Target, a bacterial DUF3764 domain-containing protein (possibly a single domain of it): MEIFFIAKFTCSYNEWKSVYDGDLELRKQFMKDDLVGKVNENTAMIKATITDPEKMEKVMSERIPEIAPKLGLEHEIYTLTKMNNE

Starting design, a 69-residue minibinder: NMARIEITPDEVFIELGYTDKEDYEEMAELAEEMAELLEEYGFDVDLELDEDEEGTEFEIILEAEKKEN

The two are predicted to dock like this:
Amino acid sequence: MEIFFIAKFTCSYNEWKSVYDGDLELRKQFMKDDLVGKVNENTAMIKATITDPEKMEKVMSERIPEIAPKLGLEHEIYTLTKMNNE
Amino acid sequence: NMARIEITPDEVFIELGYTDKEDYEEMAELAEEMAELLEEYGFDVDLELDEDEEGTEFEIILEAEKKEN
């Protein structure tokens, strides 16, 4: 399953990226082939392949509340769905 | 950095400006992969990667619109 994330935060991009990079072991449980781009100092974009959507929901539901107040972090999550009904 | 990001079920519009080449190159790689995926999932995609003449300003414009089947 392919997903795009928009991460919005009130901290600096470098601070967000440091936390993101430090969470590699957590992310490996449910995603692979992630690419990260800096949109601006308060916004990043992530493209990834999700290998376990149920695990993603559980891990993120536990991890995001831990870091979101410190970083001012919110996510917008966009999934791709085939719209071709052939 | 200038940034406009508009995403709906039928349209993607992303316009990003950079003055740092490394930031631009990282996002350009992501944008190229995003464009390929969007085409695979049935979007008409136009990706523009642009650099000014001095090599000091960079722009990424990704526009995608869902194809009519």

The site lies mostly on the target's β-strands. Its nonpolar side chains include Phe4, Ile6, Leu35, Val39, Met45 and Leu80, alongside Tyr78, the charged Glu2, Lys8, Lys38 and Lys47, and a loop that begins at Thr81. The binder covers this surface mainly with helix 1 and strands 1 and 2.

Every structure and effect on binding described here comes from computational prediction, and none from measurement. Each mutant is built on, and compared with, the template, meaning the best design up to that point.

## Mutant 1

With I5E in strand 1 and Y18F in strand 2, the modelled interface deteriorates sharply. In the template, binder Ile5 rests against target Ile6 and Val39, and binder Tyr18 hydrogen-bonds to the backbone of target Lys38. The mutant cannot be placed reliably on the target, so its contacts are unknown. A carboxylate against nonpolar side chains is a plausible cause, although this pair does not separate it from the loss of the tyrosine hydroxyl. Neither mutation is kept.

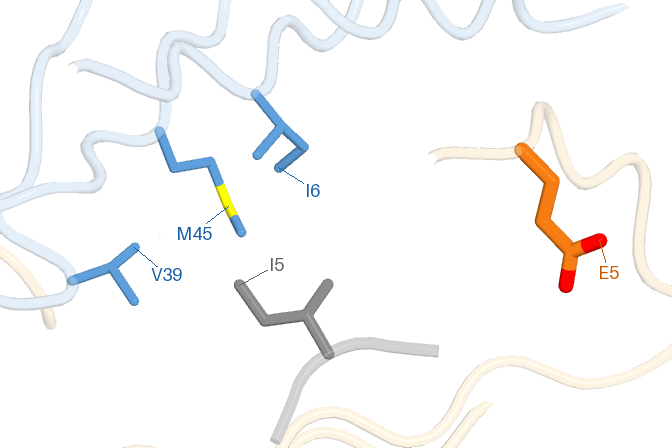
I5E laid onto the template's pose near target Ile6, Val39 and Met45, with the old side chain gray, the new one orange and target residues blue. Here and below, any dashes link polar atoms that lie close in one sampled model; some don't hold up in repeat predictions, and the text doesn't count them.

## Mutant 2

The combination of I5V, Y18Q, L37F and K66Y is predicted to weaken binding and is dropped. The shorter Val5 reaches target Val39 but no longer Ile6, while Gln18 preserves the backbone hydrogen bond. In helix 1, Phe37 exchanges target Lys47 for Leu80, and in strand 4, Tyr66 loses target Met83. Binder Met27 also slips off target Lys38 and Val39, so several small packing losses may add up.

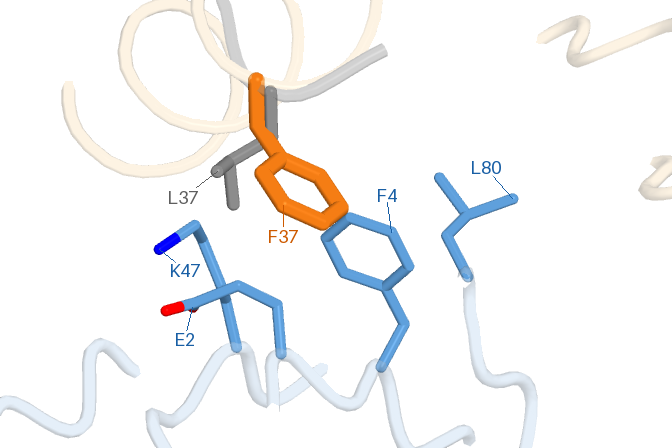
L37F with target Glu2, Phe4, Lys47 and Leu80.

## Mutant 3

For Y18R with L38E, the predicted effect is strongly negative, and the template stands. Arg18 makes no lasting contact in place of the tyrosine's hydrogen bond. In helix 1, Leu38 only grazes target Phe4 and Leu80, whereas Glu38 lies against Phe4, which binder Leu37 no longer reaches. Putting a charge where a leucine covered that ring is probably costly, though neither mutation is tested alone.

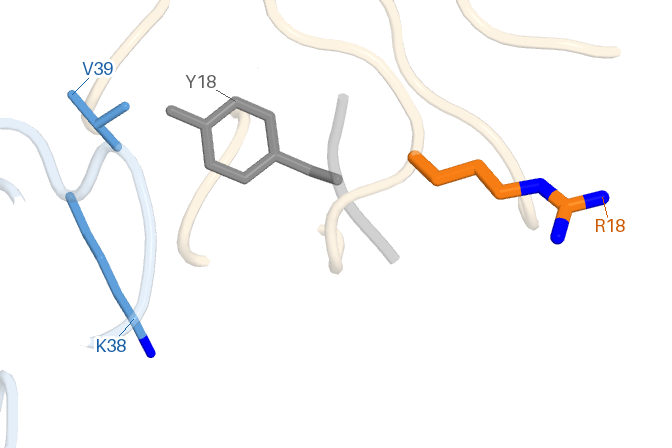
Y18R beside target Lys38 and Val39.

## Mutant 4

Carrying I7A, E26L, K66I and N69E, this mutant underperforms in silico and is set aside. Ala7 in strand 1 still meets target Tyr78, but offers the ring less surface than isoleucine. Ile66 keeps only a faint contact with target Met83, Glu69 loses a marginal one with target Asn85, and Leu26 skims target Val36 as the glutamate does. Thinner packing at binder positions 7 and 66 could account for the decline.

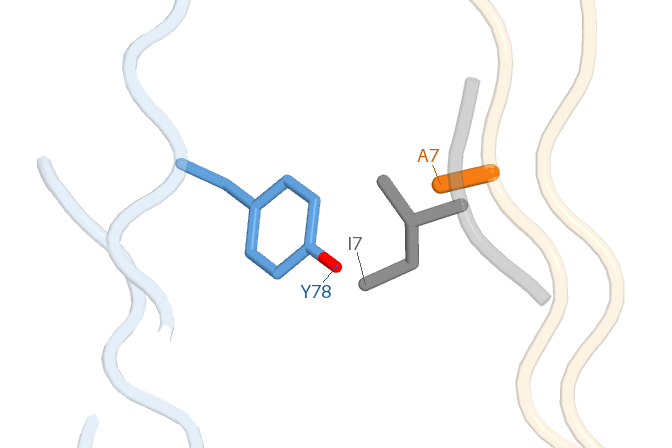
I7A next to target Tyr78.

## Mutant 5

L16E in strand 2 and M34K in helix 1 give a design predicted to bind far worse, which is discarded. The template's Met34 lies on target Phe4 and Met45, and its Leu16 brushes target Val39. No dependable binding pose emerges for the mutant. Both mutations replace nonpolar side chains with charges, which could disrupt the interface, the binder's own fold, or both.

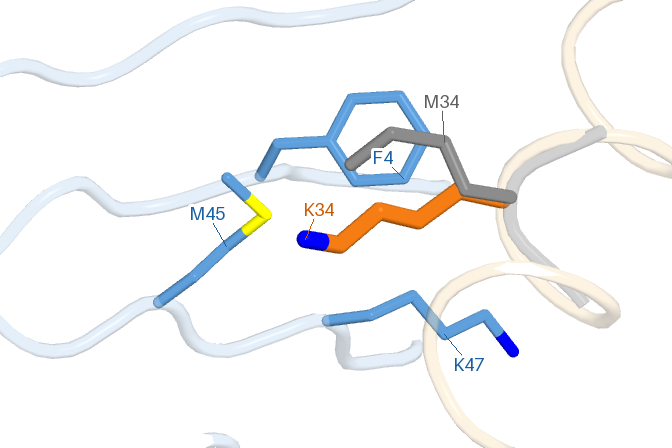
M34K superimposed on the template's pose, with target Phe4, Met45 and Lys47.

## Mutant 6

M34V and Y41L, both in helix 1, leave predicted binding essentially unchanged and are not adopted. Val34 holds on to target Phe4 and trades Met45 for Lys47, while Leu41 retains target Leu80 and Thr81 but not Lys82. Binder Leu37 leaves target Phe4, but binder Ile7 and Ile5 pick up Phe4 and Met45, respectively. Smaller nonpolar residues seem tolerable here, perhaps because neighbours compensate.

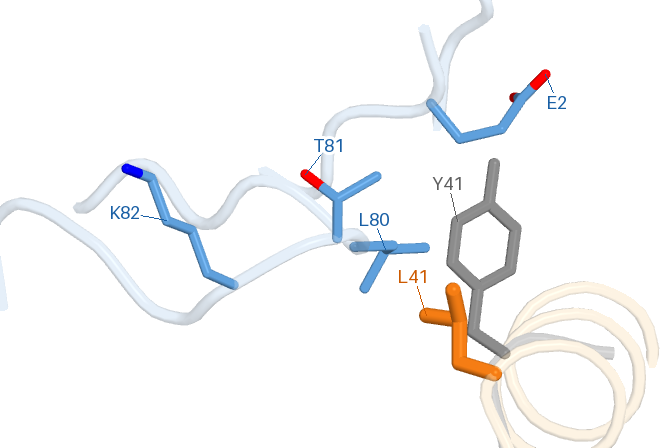
Y41L with target Glu2, Leu80, Thr81 and Lys82.

## Mutant 7

The predicted effect of E26Q and E29P in helix 1 is neutral, so the template stays. Where Glu26 hardly reaches the target, Gln26 sits against its Val36 and Gly37 and hydrogen-bonds to its Tyr13 and the Val36 backbone. Pro29 gives up most of the glutamate's contact with target Leu35. Proline also tends to strain helices, so a gain and a loss may be cancelling.

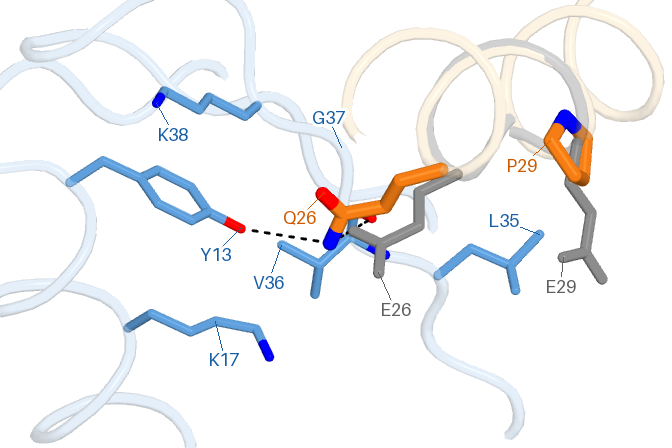
E26Q and E29P near target Tyr13, Leu35, Val36 and Gly37.

## Mutant 8

With N1S at the amino terminus and L37T in helix 1, the modelled interface improves. Leu37 contacts target Glu2, Phe4 and Lys47; Thr37 lets go of Phe4, stays against the two charged residues and adds a hydrogen bond to Lys47. A small hydroxyl side chain plausibly suits that polar spot. Binder Leu38 now covers target Phe4, and binder Ile5 gains target Met45.

There are losses too. Ser1 lacks the asparagine's hydrogen bond to the target Val39 backbone, and binder Glu33 touches target Lys47 without its former salt bridge. Both mutations enter the template, their separate contributions unresolved.

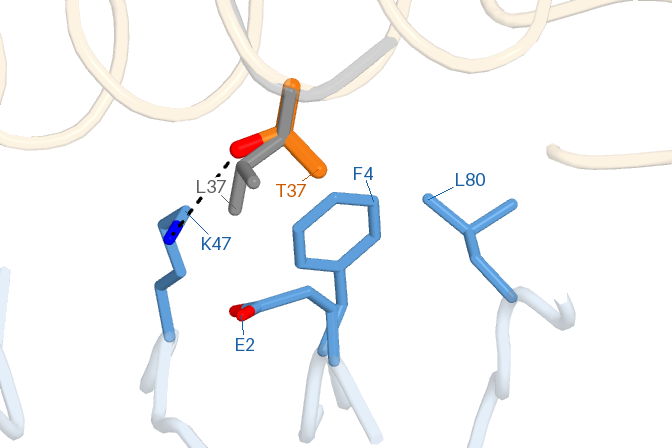
L37T among target Glu2, Phe4, Lys47 and Leu80.

## Mutant 9

Y18F with D23N performs about as well as the new template in silico and is not carried forward. Phe18 cannot hydrogen-bond to the backbone of target Lys38, and Asn23 in helix 1 touches that lysine without the aspartate's salt bridge. Both polar links therefore look dispensable, which points to I5E as the likelier problem in mutant 1.

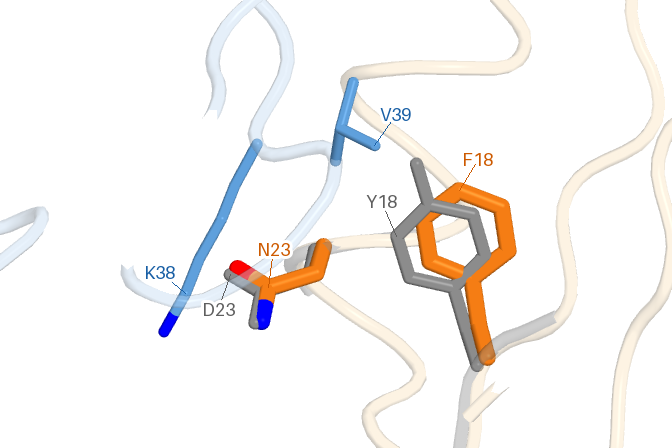
D23N and Y18F beside target Lys38 and Val39.

## Mutant 10

Together, A31L, E33S, D52N and K66R are predicted to strengthen binding, and all four join the template. In helix 1, Ser33 gives up the glutamate's contact with target Leu35 but hydrogen-bonds to target Lys47, and Leu31 just reaches target Met45. Arg66 lies against target Met83, which Lys66 no longer holds in the template, while the binder's loop position 52 still makes no stable contact.

Binder Ile7 also gains target Phe4 as binder Leu38 leaves it, and binder Met34 gains target Lys47. The second hydroxyl at Lys47 is an appealing explanation, but no mutation is isolated.

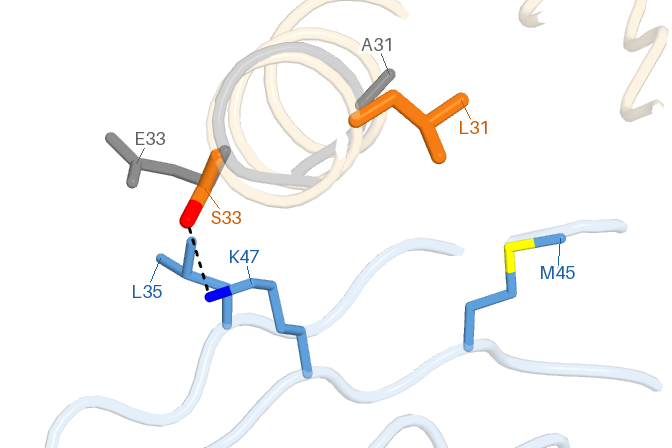
E33S and A31L with target Leu35, Met45 and Lys47.

## Mutant 11

The modelled interface holds steady with M27L, M34V, Y41M and N69A, and the template is retained. Leu27 keeps target Gly37, Lys38 and Met45 but loses Val39. Val34 matches the methionine's contacts with target Phe4 and Lys47, Met41 keeps target Leu80 and Thr81 but sheds Glu2 and Lys82, and Ala69 loses only a glancing contact. As in mutant 6, these helix positions appear to accept other nonpolar side chains.

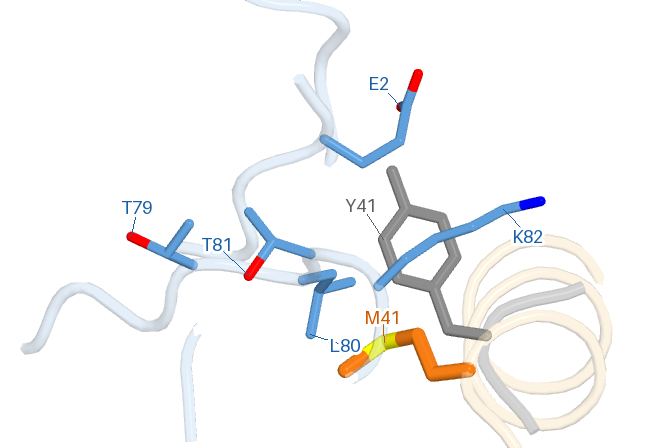
Y41M near target Glu2, Leu80, Thr81 and Lys82.

## Mutant 12

L30R and S33Q in helix 1 are predicted to weaken binding greatly, and neither is kept. Binder Leu30 nestles among target Leu35, Val36, Met45, Ile46 and Lys47. Arg30 retains only the first two, adding a hydrogen bond to the Val36 backbone. Gln33 moves to target Leu35 and loses the bond to Lys47, and binder Met27 comes off target Met45. The new polar contact seems a poor substitute for the leucine's close fit, though S33Q may share the blame.

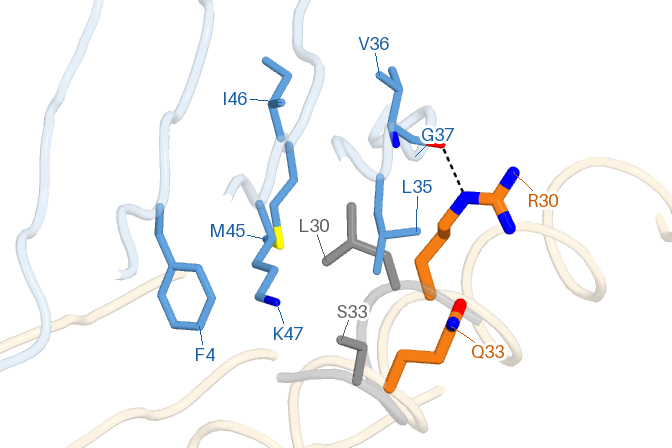
L30R and S33Q with target Leu35, Val36, Met45, Ile46 and Lys47.

## Mutant 13

The mutant with M27L and L30K underperforms by a wide margin in silico and is dropped. Binder Met27 and Leu30 together cover target Leu35 to Val39 and Met45 to Lys47, and after the mutations no trustworthy pose is found. Since M27L is tolerated in mutant 11, L30K is the likelier cause. Together with mutant 12, this suggests that a long, positively charged side chain fits poorly at position 30.

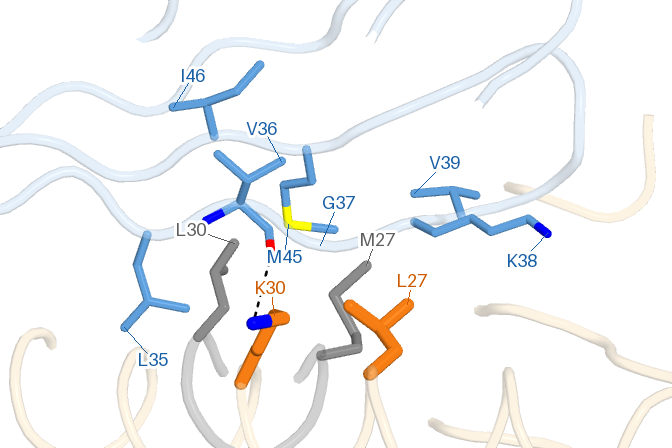
L30K and M27L overlaid on the template's pose, with target Leu35 to Val39, Met45 and Ile46.

## Mutant 14

For I5Y with E65K, the predicted effect is positive, and both pass into the template. Tyr5 keeps the isoleucine's contacts with target Ile6 and Met45, releases Val39 and forms a hydrogen bond to target Lys8. Its ring can cover nonpolar surface while its hydroxyl reaches a polar neighbour. Position 65 in strand 4 has no stable target contact before or after, so I5Y probably matters more, although a charge effect from E65K remains possible.

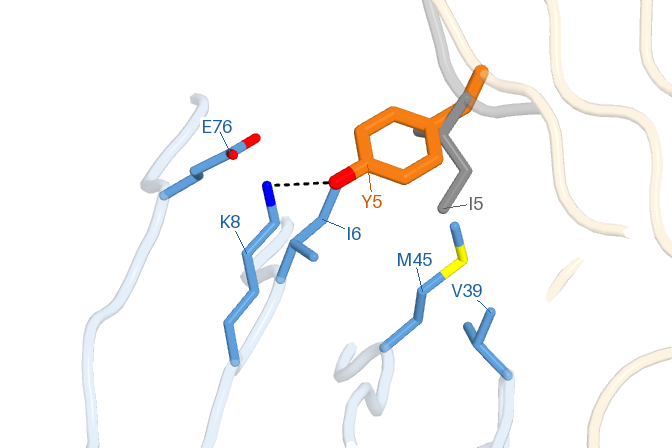
I5Y among target Ile6, Lys8, Val39, Met45 and Glu76.

## Mutant 15

Adding I7W and E29K makes the modelled interface deteriorate, so the template is unchanged. Trp7 still contacts target Phe4 and Tyr78, and Lys29 still contacts target Leu35. The losses lie elsewhere: binder Ile14, Thr37 and Tyr41 stop packing against target Phe4, Lys47 and Glu2, respectively. The bulky indole may prop the surfaces apart, but the charge reversal at position 29 could also contribute.

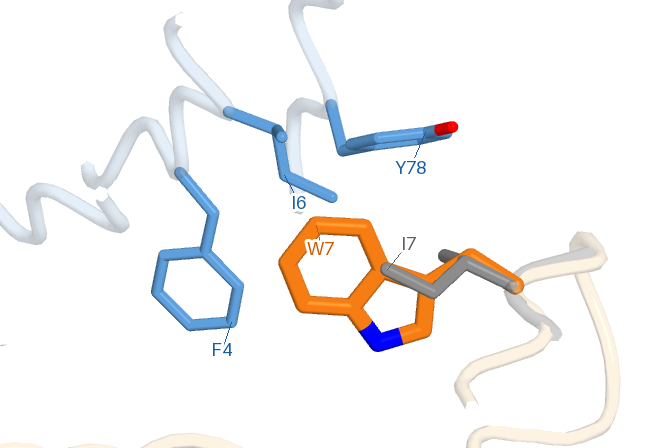
I7W with target Phe4, Ile6 and Tyr78.

## Mutant 16

With A3R in strand 1 and E26D in helix 1, the design is predicted to bind worse and is not kept. Old and new side chains alike only skim the target, at Val39 and Val36 respectively. Binder Tyr5 gains a hydrogen bond to target Glu76, while binder Tyr41 and Arg66 lose target Glu2 and Met83. The contacts offer no clear explanation.

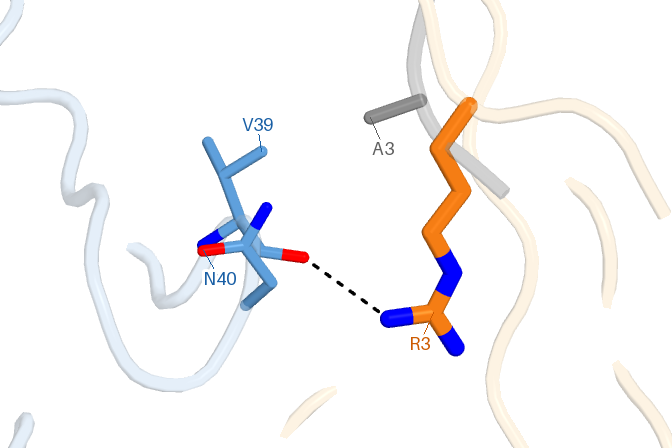
A3R beside target Val39 and Asn40.

## The resulting design

The best design overall is mutant 14: SMARYEITPDEVFIELGYTDKEDYEEMAELLESMAETLEEYGFDVDLELDENEEGTEFEIILEAKRKEN

It carries N1S, I5Y, A31L, E33S, L37T, D52N, E65K and K66R. It is predicted to bind far better than the starting design, and its interface is modelled with confidence.

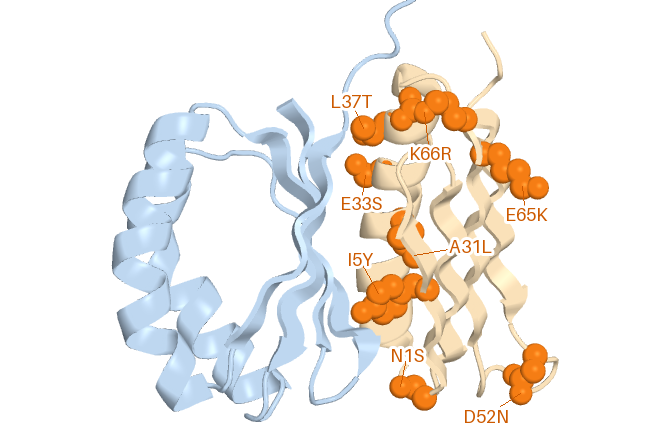
The final complex, with the target pale blue, the binder pale orange and side chains that differ from the start as orange spheres.

The predictions favor a nonpolar centre on helix 1. Binder Leu30 sits among target Leu35, Val36, Met45, Ile46 and Lys47, supported by methionine or leucine at 27 and methionine or valine at 34. Binder Ile7 and Ile14 cover target Phe4 and its surroundings, and tyrosine, leucine or methionine at 41 covers target Leu80. Around this centre, the favored designs offer hydroxyls to target lysines: Ser33 and Thr37 to Lys47, and Tyr5 to Lys8, though each arrives with other mutations. The polar links to target Lys38 appear optional.

The predictions argue most strongly against new charges at nonpolar binder positions. Every large decline includes one, at 5, 16, 30, 34 or 38. They also lean toward a medium-sized side chain at position 7, since the mutants carrying alanine or tryptophan there both underperform in silico.